Designing a minibinder against a Capnocytophaga AAA domain protein

A phenylalanine on an open strand sat at the middle of the site, flanked by helices bearing leucines, an arginine and a tyrosine. It belonged to the target, a NadR/Ttd14 AAA domain-containing protein from Capnocytophaga. All structures here were modelled, and every effect on binding was computed rather than measured.

Target sequence: MEKTLAQRESDLKRIVFIGPECTGKTTLSRILAERYQTVWVEEYMRTYLQHKWDTQHLTCTPDDLLPIARGQIALENKRIEQANKVLFCDTCLLELMIYSYLYYGYCDPLIEHAALAHHYDAIFLTYIDVPWQADDLRDKPYERESVFTFFQKQLDDRV

Starting binder, 76 residues: MSERRVIILRVNGLPVRFEYDPDDGDVTVKIRLIRNDPDNPRFYDELQSPSLLALLRVVDAFVAALLRRAEERRRQ

A model of the two together, with the target as the first chain:
């Protein structure tokens, strides 16, 4: 495993949330960190891609994923040193690996190796289950449901 | 259509089953195995809820149990 993708060793508990966008991962991470008087890890991909758009007007490509992975782990490694008993993570490399397979059909072996080697005491696959009804806010449940099912399949296949 | 959702958490090697009703915010949590659990090498948990409060209650209960078990192990 590449050293910049390695988790810092710690006896503290690591809790991570993965899943489709808009499923409450960020809110859960932030609220739980406050409740347990500890810190949380933000999703670096959002920050990275926003900066790329603001400066270059370009969207995500496969070549962005390794820098995103390195930045995500650097942030997690910084936060674990500040954590008290438990760290709440808004995403991990397992989600980035799943994203890569979903949108590009492959994943960088460095990312995949690290994602599968990393340790979390719990991984929560989140999804706010809203029944598909006539009064939906124009959500596309097939996209969210198929992404969630893809997450489930990737996790079960890697088990 | 099922009105109840099932979430299972693993606490200290034991599956903790949470079942919830989206309409009243009650939750039951189930933990599935994923490979990164040292007591059970494959463990993840599926969270499905129509409200953030239900998800928060489930995760809060799990984390509280996890930390309580970790403290008990340190005192032994």
């Amino acid at each position: 495993m590449e050293k910049t993708l390695a988790q810092r060793e710690s006896d503290l508990k690591r809790i991570v949330f993965i899943g489709p966008e808009c499923t409450g991962k960020t809110t859960l991470s932030r609220i739980l960190a406050e409740r347990y008087q500890t810190v949380w890890v933000e999703e670096y991909m959002r920050t990275y891609l926003q900066h790329k758009w603001d400066t270059q007007h370009l969207t995500c490509t496969p070549d962005d994923l390794l820098p995103i992975a390195r930045g995500q782990i650097a942030l997690e490694n910084k936060r674990i040193e500040q954590a008290n008993k438990v760290l709440f993570c808004d995403t991990c490399l397992l989600e980035l690996m799943i994203y890569s397979y979903l949108y590009y059909g492959y994943c960088d072996p460095l990312i995949e190796h690290a994602a599968l080697a990393h340790h979390y005491d719990a991984i929560f696959l989140t999804y706010i289950d809203v029944p598909w009804q006539a009064d939906d806010l124009r959500d596309k449940p097939y996209e969210r449901e198929s992404v969630f099912t893809f997450f489930q399949k990737q996790l079960d296949d890697r088990v | 259509m099922s009105e109840r959702r099932v979430i299972i958490l693993r606490v200290n090697g034991l599956p903790v089953r949470f079942e919830y009703d989206p309409d009243d915010g009650d939750v039951t949590v189930k933990i599935r195995l994923i490979r990164n659990d040292p007591d059970n090498p494959r463990f993840y948990d599926e969270l499905q809820s129509p409200s953030l409060l239900a998800l928060l209650r489930v995760v809060d209960a799990f984390v509280a149990a996890l930390l309580r078990r970790a403290e008990e192990r340190r005192r032994q």

The binder's fourth strand paired with target residues Ile123 to Tyr127, which included that phenylalanine, Phe124. Its helix covered target Phe17, Leu28 and Leu32 and reached Arg35 and Tyr36. Each mutant was built on the best design so far and compared with it.

L47R and P50F in the binder weakened predicted binding. Leu47 had rested against target Phe124 and Thr126 while its backbone paired with Leu125 and Tyr127. Arginine lost all of this and only grazed target Glu145 in a shifted pose, although loop residue Phe50 settled against target Ile128. A charge probably suited this hydrophobic patch poorly.

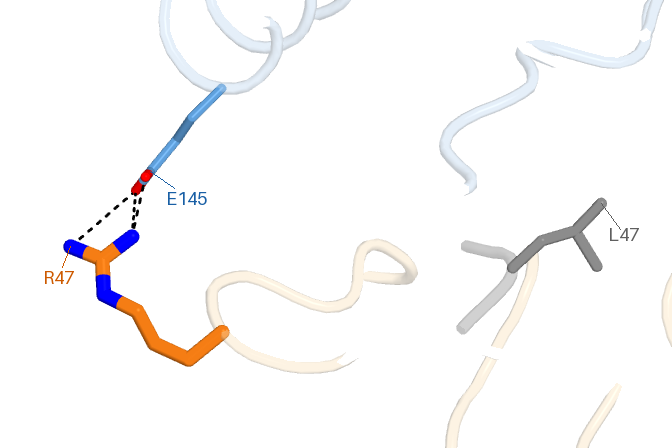
L47R near target Glu145, with the old binder laid onto the new pose, the old side chain gray, the new one orange and target residues blue. In every panel, a dashed line is a polar contact in that particular model; the text goes by what most predictions agree on, which may be fewer bonds.

With L52G and F62Y in the helix, affinity was expected to decrease. Leu52 had covered target Thr27 and Leu28, whereas glycine made no lasting contact, and the pose moved. Tyr62 kept the phenylalanine's contacts with target Ala122 and Phe124, so the missing leucine was the likelier cause.

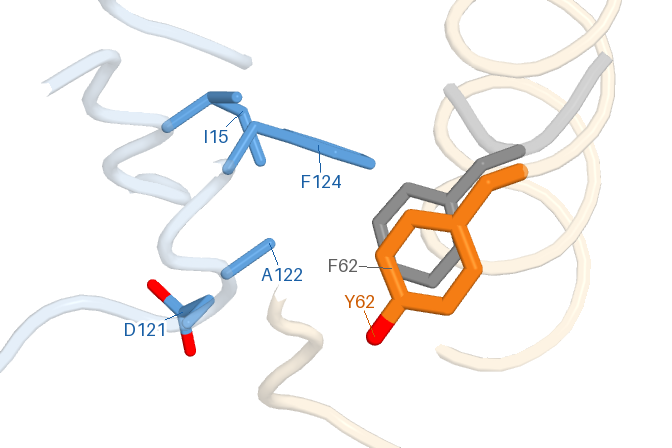
F62Y beside target Ile15, Ala122 and Phe124.

E46V and V59T pushed predicted binding upward. On the strand, Glu46 had hydrogen-bonded to target Gln152; valine instead lay against target Leu125 and Phe148, a plausible gain in hydrophobic burial. In the helix, threonine, similar in shape to valine, still met target Phe17, Leu32 and Phe124. Both edits were carried forward.

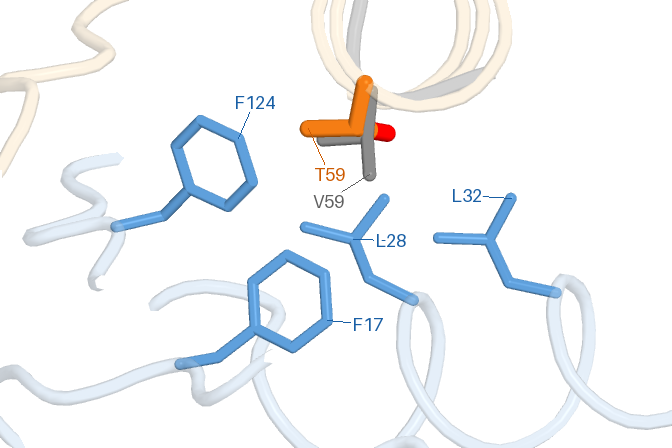
V59T among target Phe17, Leu28, Leu32 and Phe124.

When R10T and L55I were introduced, modelled binding improved. Position 10, on the first strand, had no stable target contact before or after. Helix residue 55 kept target Leu28 but lost Ile128. The contacts did not explain the gain, but both edits were kept.

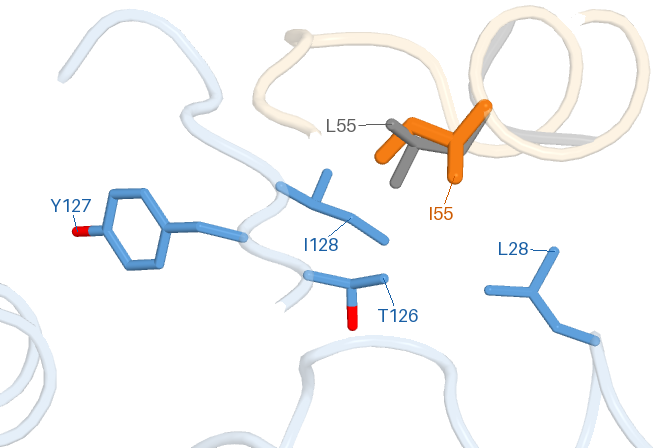
L55I near target Leu28, Thr126 and Ile128.

Predicted engagement of the target by the P50K and L52M mutant waned sharply. Pro50 had only skimmed target Ile128 to Val130, while Leu52 had lain against Thr27, Leu28 and Ile128. The mutant could not be placed reliably, so its contacts, and the edit responsible, remained unknown.

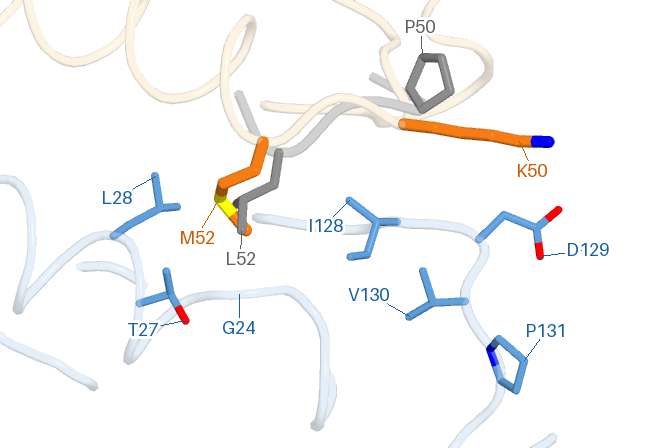
L52M and P50K with target Thr27, Leu28, Ile128 and Asp129.

L47K and A64P greatly weakened computed binding, and no trustworthy pose emerged. Lysine brought another positive charge to the leucine's place beside target Phe124. Proline replaced Ala64, whose backbone had hydrogen-bonded to target Tyr36, and prolines tend to distort helices. Either could have been enough.

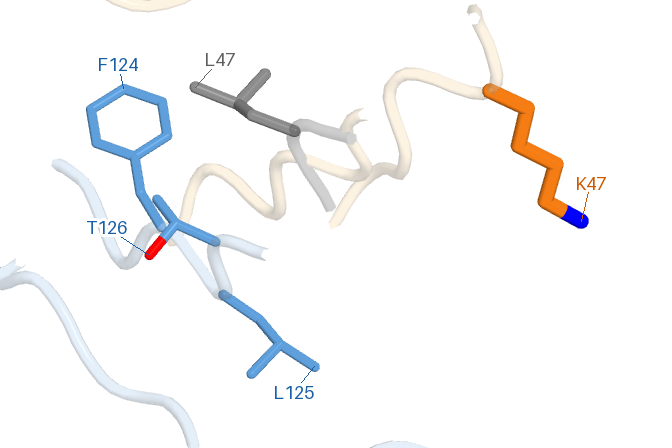
L47K laid onto the earlier design's pose, beside target Phe124, Leu125 and Thr126.

Given P50Y and D60W, affinity was expected to fall steeply. Tyr50, like proline, hardly reached the target. Helix residue Asp60 had formed a salt bridge with target Arg35 and a side-chain hydrogen bond with Tyr36. Tryptophan still leaned on the arginine and kept the backbone bond to Tyr36, but lost the carboxylate's interactions, which probably mattered.

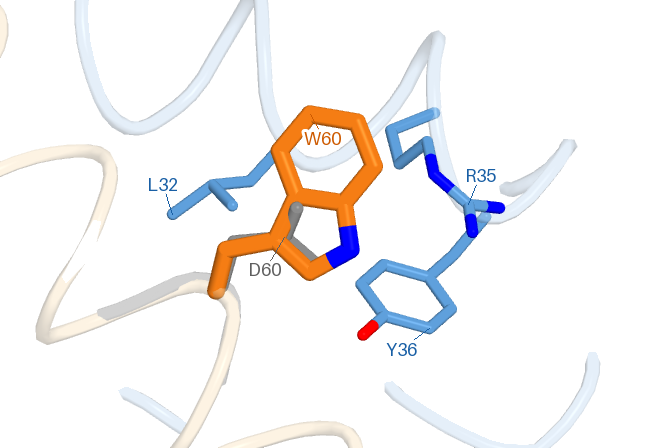
D60W beside target Leu32, Arg35 and Tyr36.

I34R and T59L drove predicted binding far downward. Loop residue Ile34 had lightly brushed target Ile123 and its neighbours; arginine held no contact. Leu59 added target Leu28 to the threonine's partners, yet the pose shifted, suggesting that the larger side chain may have crowded its pocket.

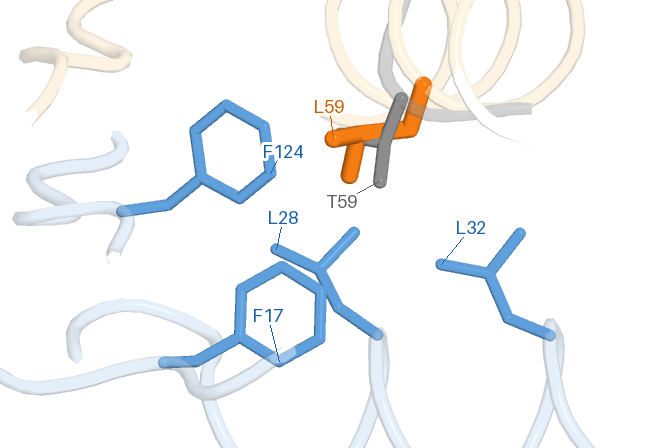
T59L among target Phe17, Leu28, Leu32 and Phe124.

When I34M and D60Y were introduced, modelled binding was much weakened, with no dependable pose. An aromatic ring had again replaced the acid facing target Arg35, a plausible cause. However, Ile34 had also been replaced again, so a role for that residue could not be excluded.

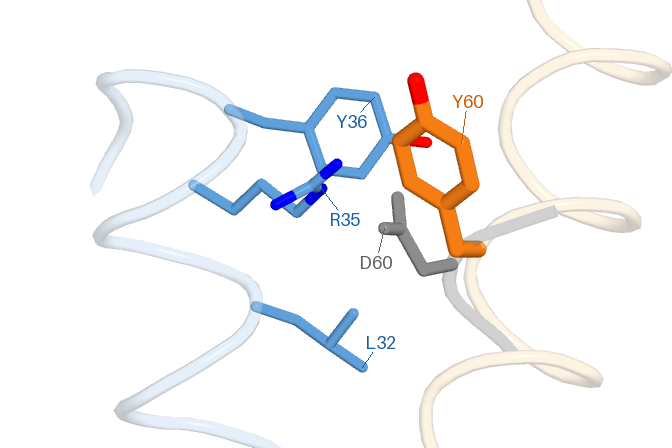
D60Y with target Leu32, Arg35 and Tyr36.

Predicted engagement by the N12T and A64R mutant persisted essentially unchanged. Thr12 dropped the loop asparagine's hydrogen bond to target His119. Arg64 rested against target Tyr36, replacing the alanine's backbone bond. Position 64 therefore seemed to have room for a long side chain. Neither edit was kept.

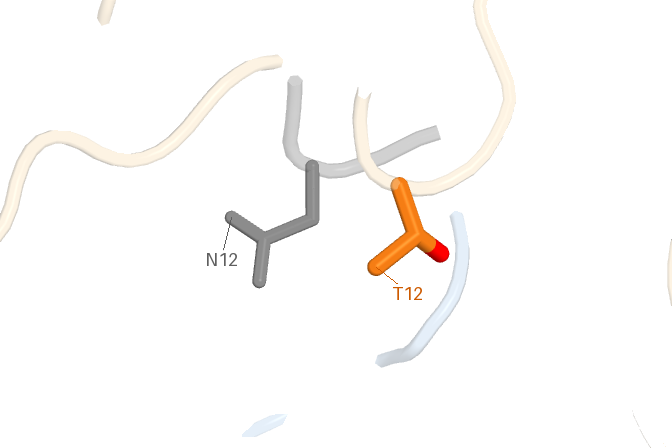
N12T, with the old binder laid onto the new pose and no target residue close enough to draw.

R35V and Y44F greatly weakened predicted binding. The binder's own Arg35, in a loop, had lain against target Arg158; valine only grazed target Asp121. Strand residue Tyr44 had contacted target Ile123, Leu125 and Leu155 and hydrogen-bonded to Asp156. Phenylalanine, lacking the hydroxyl, kept none of these, and strand pairing frayed as the pose moved. That polar anchor may have held the strand in place.

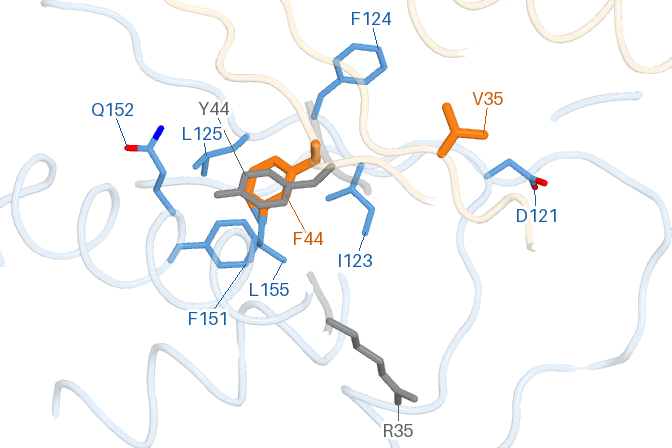
Y44F and R35V near target Asp121, Ile123, Leu125 and Leu155.

With R35G and D45L, affinity was expected to rise greatly. Glycine gave up the contact with target Arg158. Leu45 kept the aspartate's backbone pairing with target Ile123 and Leu125 and its contact with Phe124, but now offered that ring a hydrocarbon, probably avoiding the cost of burying a charge. Binder Lys30 also gained a salt bridge, and binder Arg32 a hydrogen bond, with target Asp156. The edits could not be credited separately, and both were carried forward.

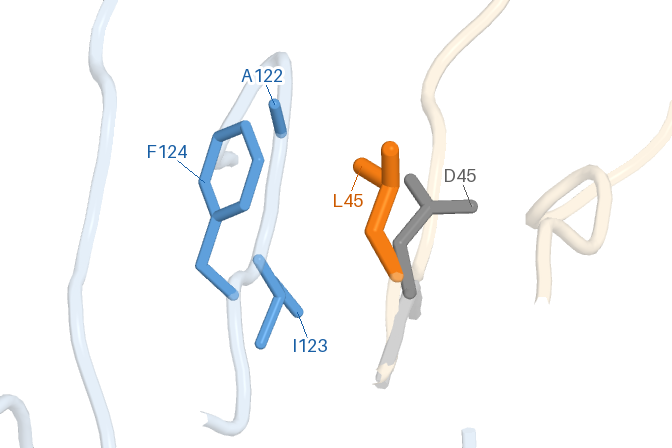
D45L beside target Ala122, Ile123 and Phe124.

V46F and L47F moved predicted binding essentially nowhere. Phe46 reached beyond target Leu125 to Tyr127 and Phe148, and Phe47 preserved the strand pairing and the contact with target Phe124. Binder Lys30 lost its salt bridge, perhaps offsetting the wider packing. The rings appeared tolerated but were not kept.

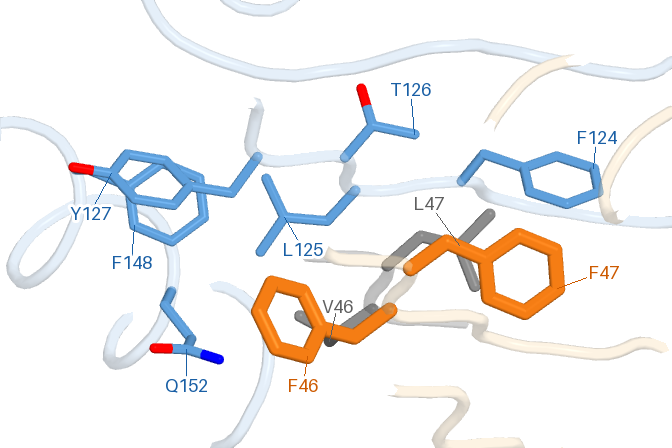
L47F and V46F beside target Phe124, Leu125, Tyr127 and Phe148.

When N40D and V46D were introduced, modelled binding weakened. Loop residue 40 lost its hydrogen bond to target Lys13. Asp46 traded packing on target Leu125 for a hydrogen bond to Gln152, as the original glutamate had made, again suggesting that this position preferred a hydrophobic side chain.

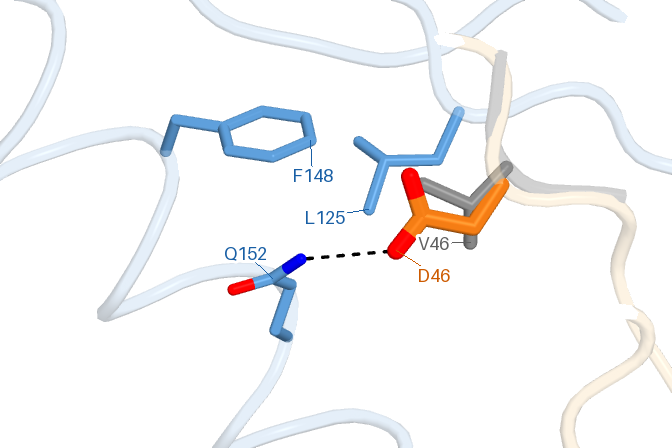
V46D near target Leu125, Phe148 and Gln152.

Predicted engagement by the F43M and D60E mutant held about steady. Strand residue 43 still paired with target Asp121 and Ile123 through its backbone. Glu60 lost the hydrogen bonds to target Tyr36 but kept the salt bridge to target Arg35, hinting that charge was what counted here. Neither edit was adopted.

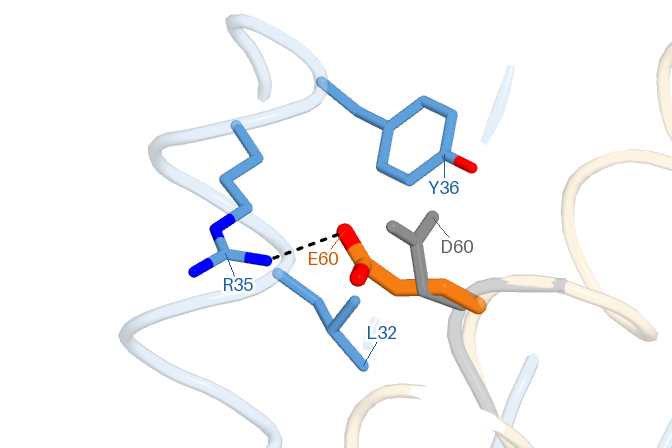
D60E beside target Leu32, Arg35 and Tyr36.

R32F and S49Y greatly weakened computed binding. Arg32, on the third strand, had hydrogen-bonded to the backbone of target Asp156 and Val159; phenylalanine made no lasting contact. Ser49 had paired with target Tyr127 and Asp129, which tyrosine merely brushed. Losing hydrogen bonds at both ends of the site probably loosened the binder.

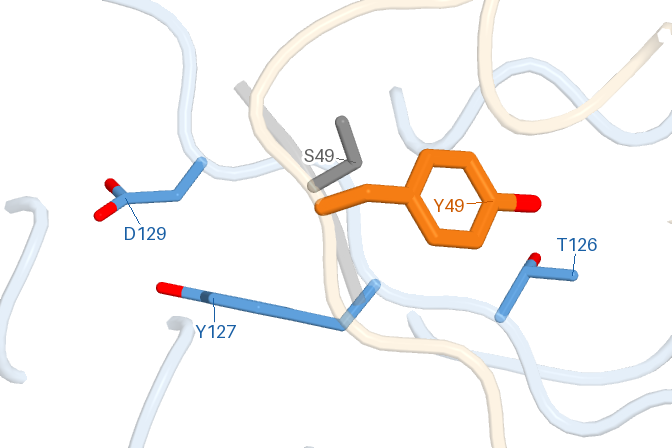
S49Y near target Thr126, Tyr127 and Asp129.

With Y44R and T59V, affinity was expected to stay put. Arg44 replaced the tyrosine's hydrogen bond to target Asp156 with a salt bridge and still lay against Leu155, consistent with a need for a polar partner there. Val59 made the same contacts as threonine, suggesting that size mattered more than the hydroxyl. Neither edit was kept.

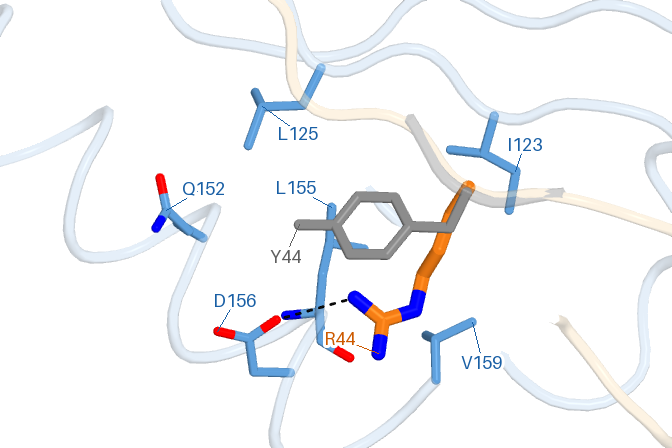
Y44R near target Ile123, Leu155, Asp156 and Val159.

The best design overall carried R10T, R35G, D45L, E46V, L55I and V59T. It was predicted to bind far better than the start, with a confidently modelled interface.

Final binder: MSERRVIILTVNGLPVRFEYDPDDGDVTVKIRLIGNDPDNPRFYLVLQSPSLLAILRVTDAFVAALLRRAEERRRQ

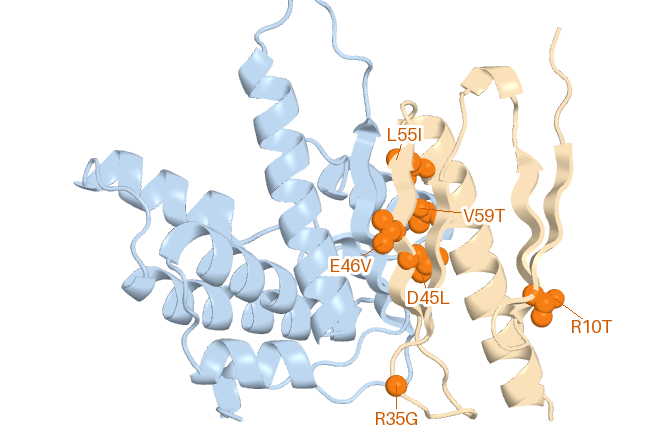
The final complex, with the target pale blue, the binder pale orange and side chains that differ from the start as orange spheres.

Because edits came in pairs, the preferences of single positions remained inferences. The predictions favored unbroken backbone pairing between binder residues 43 to 49 and target Asp121 to Asp129, with hydrophobic side chains at binder positions 45, 46 and 47 covering target Phe124 and Leu125. On the helix, they favored Leu52 against target Leu28, a small branched residue at 59, and an acid at 60 facing target Arg35. Around target Asp156, they favored tyrosine or arginine at binder position 44, supported by Arg32.

The predictions argued against acids at binder position 46, positive charges at 47, bulk at 49 or 59, aromatic rings at 32 or 60, phenylalanine at 44, glycine at 52 and proline at 64. Every mutant that replaced binder Ile34 or Pro50 also fared worse, although their light contacts did not explain why.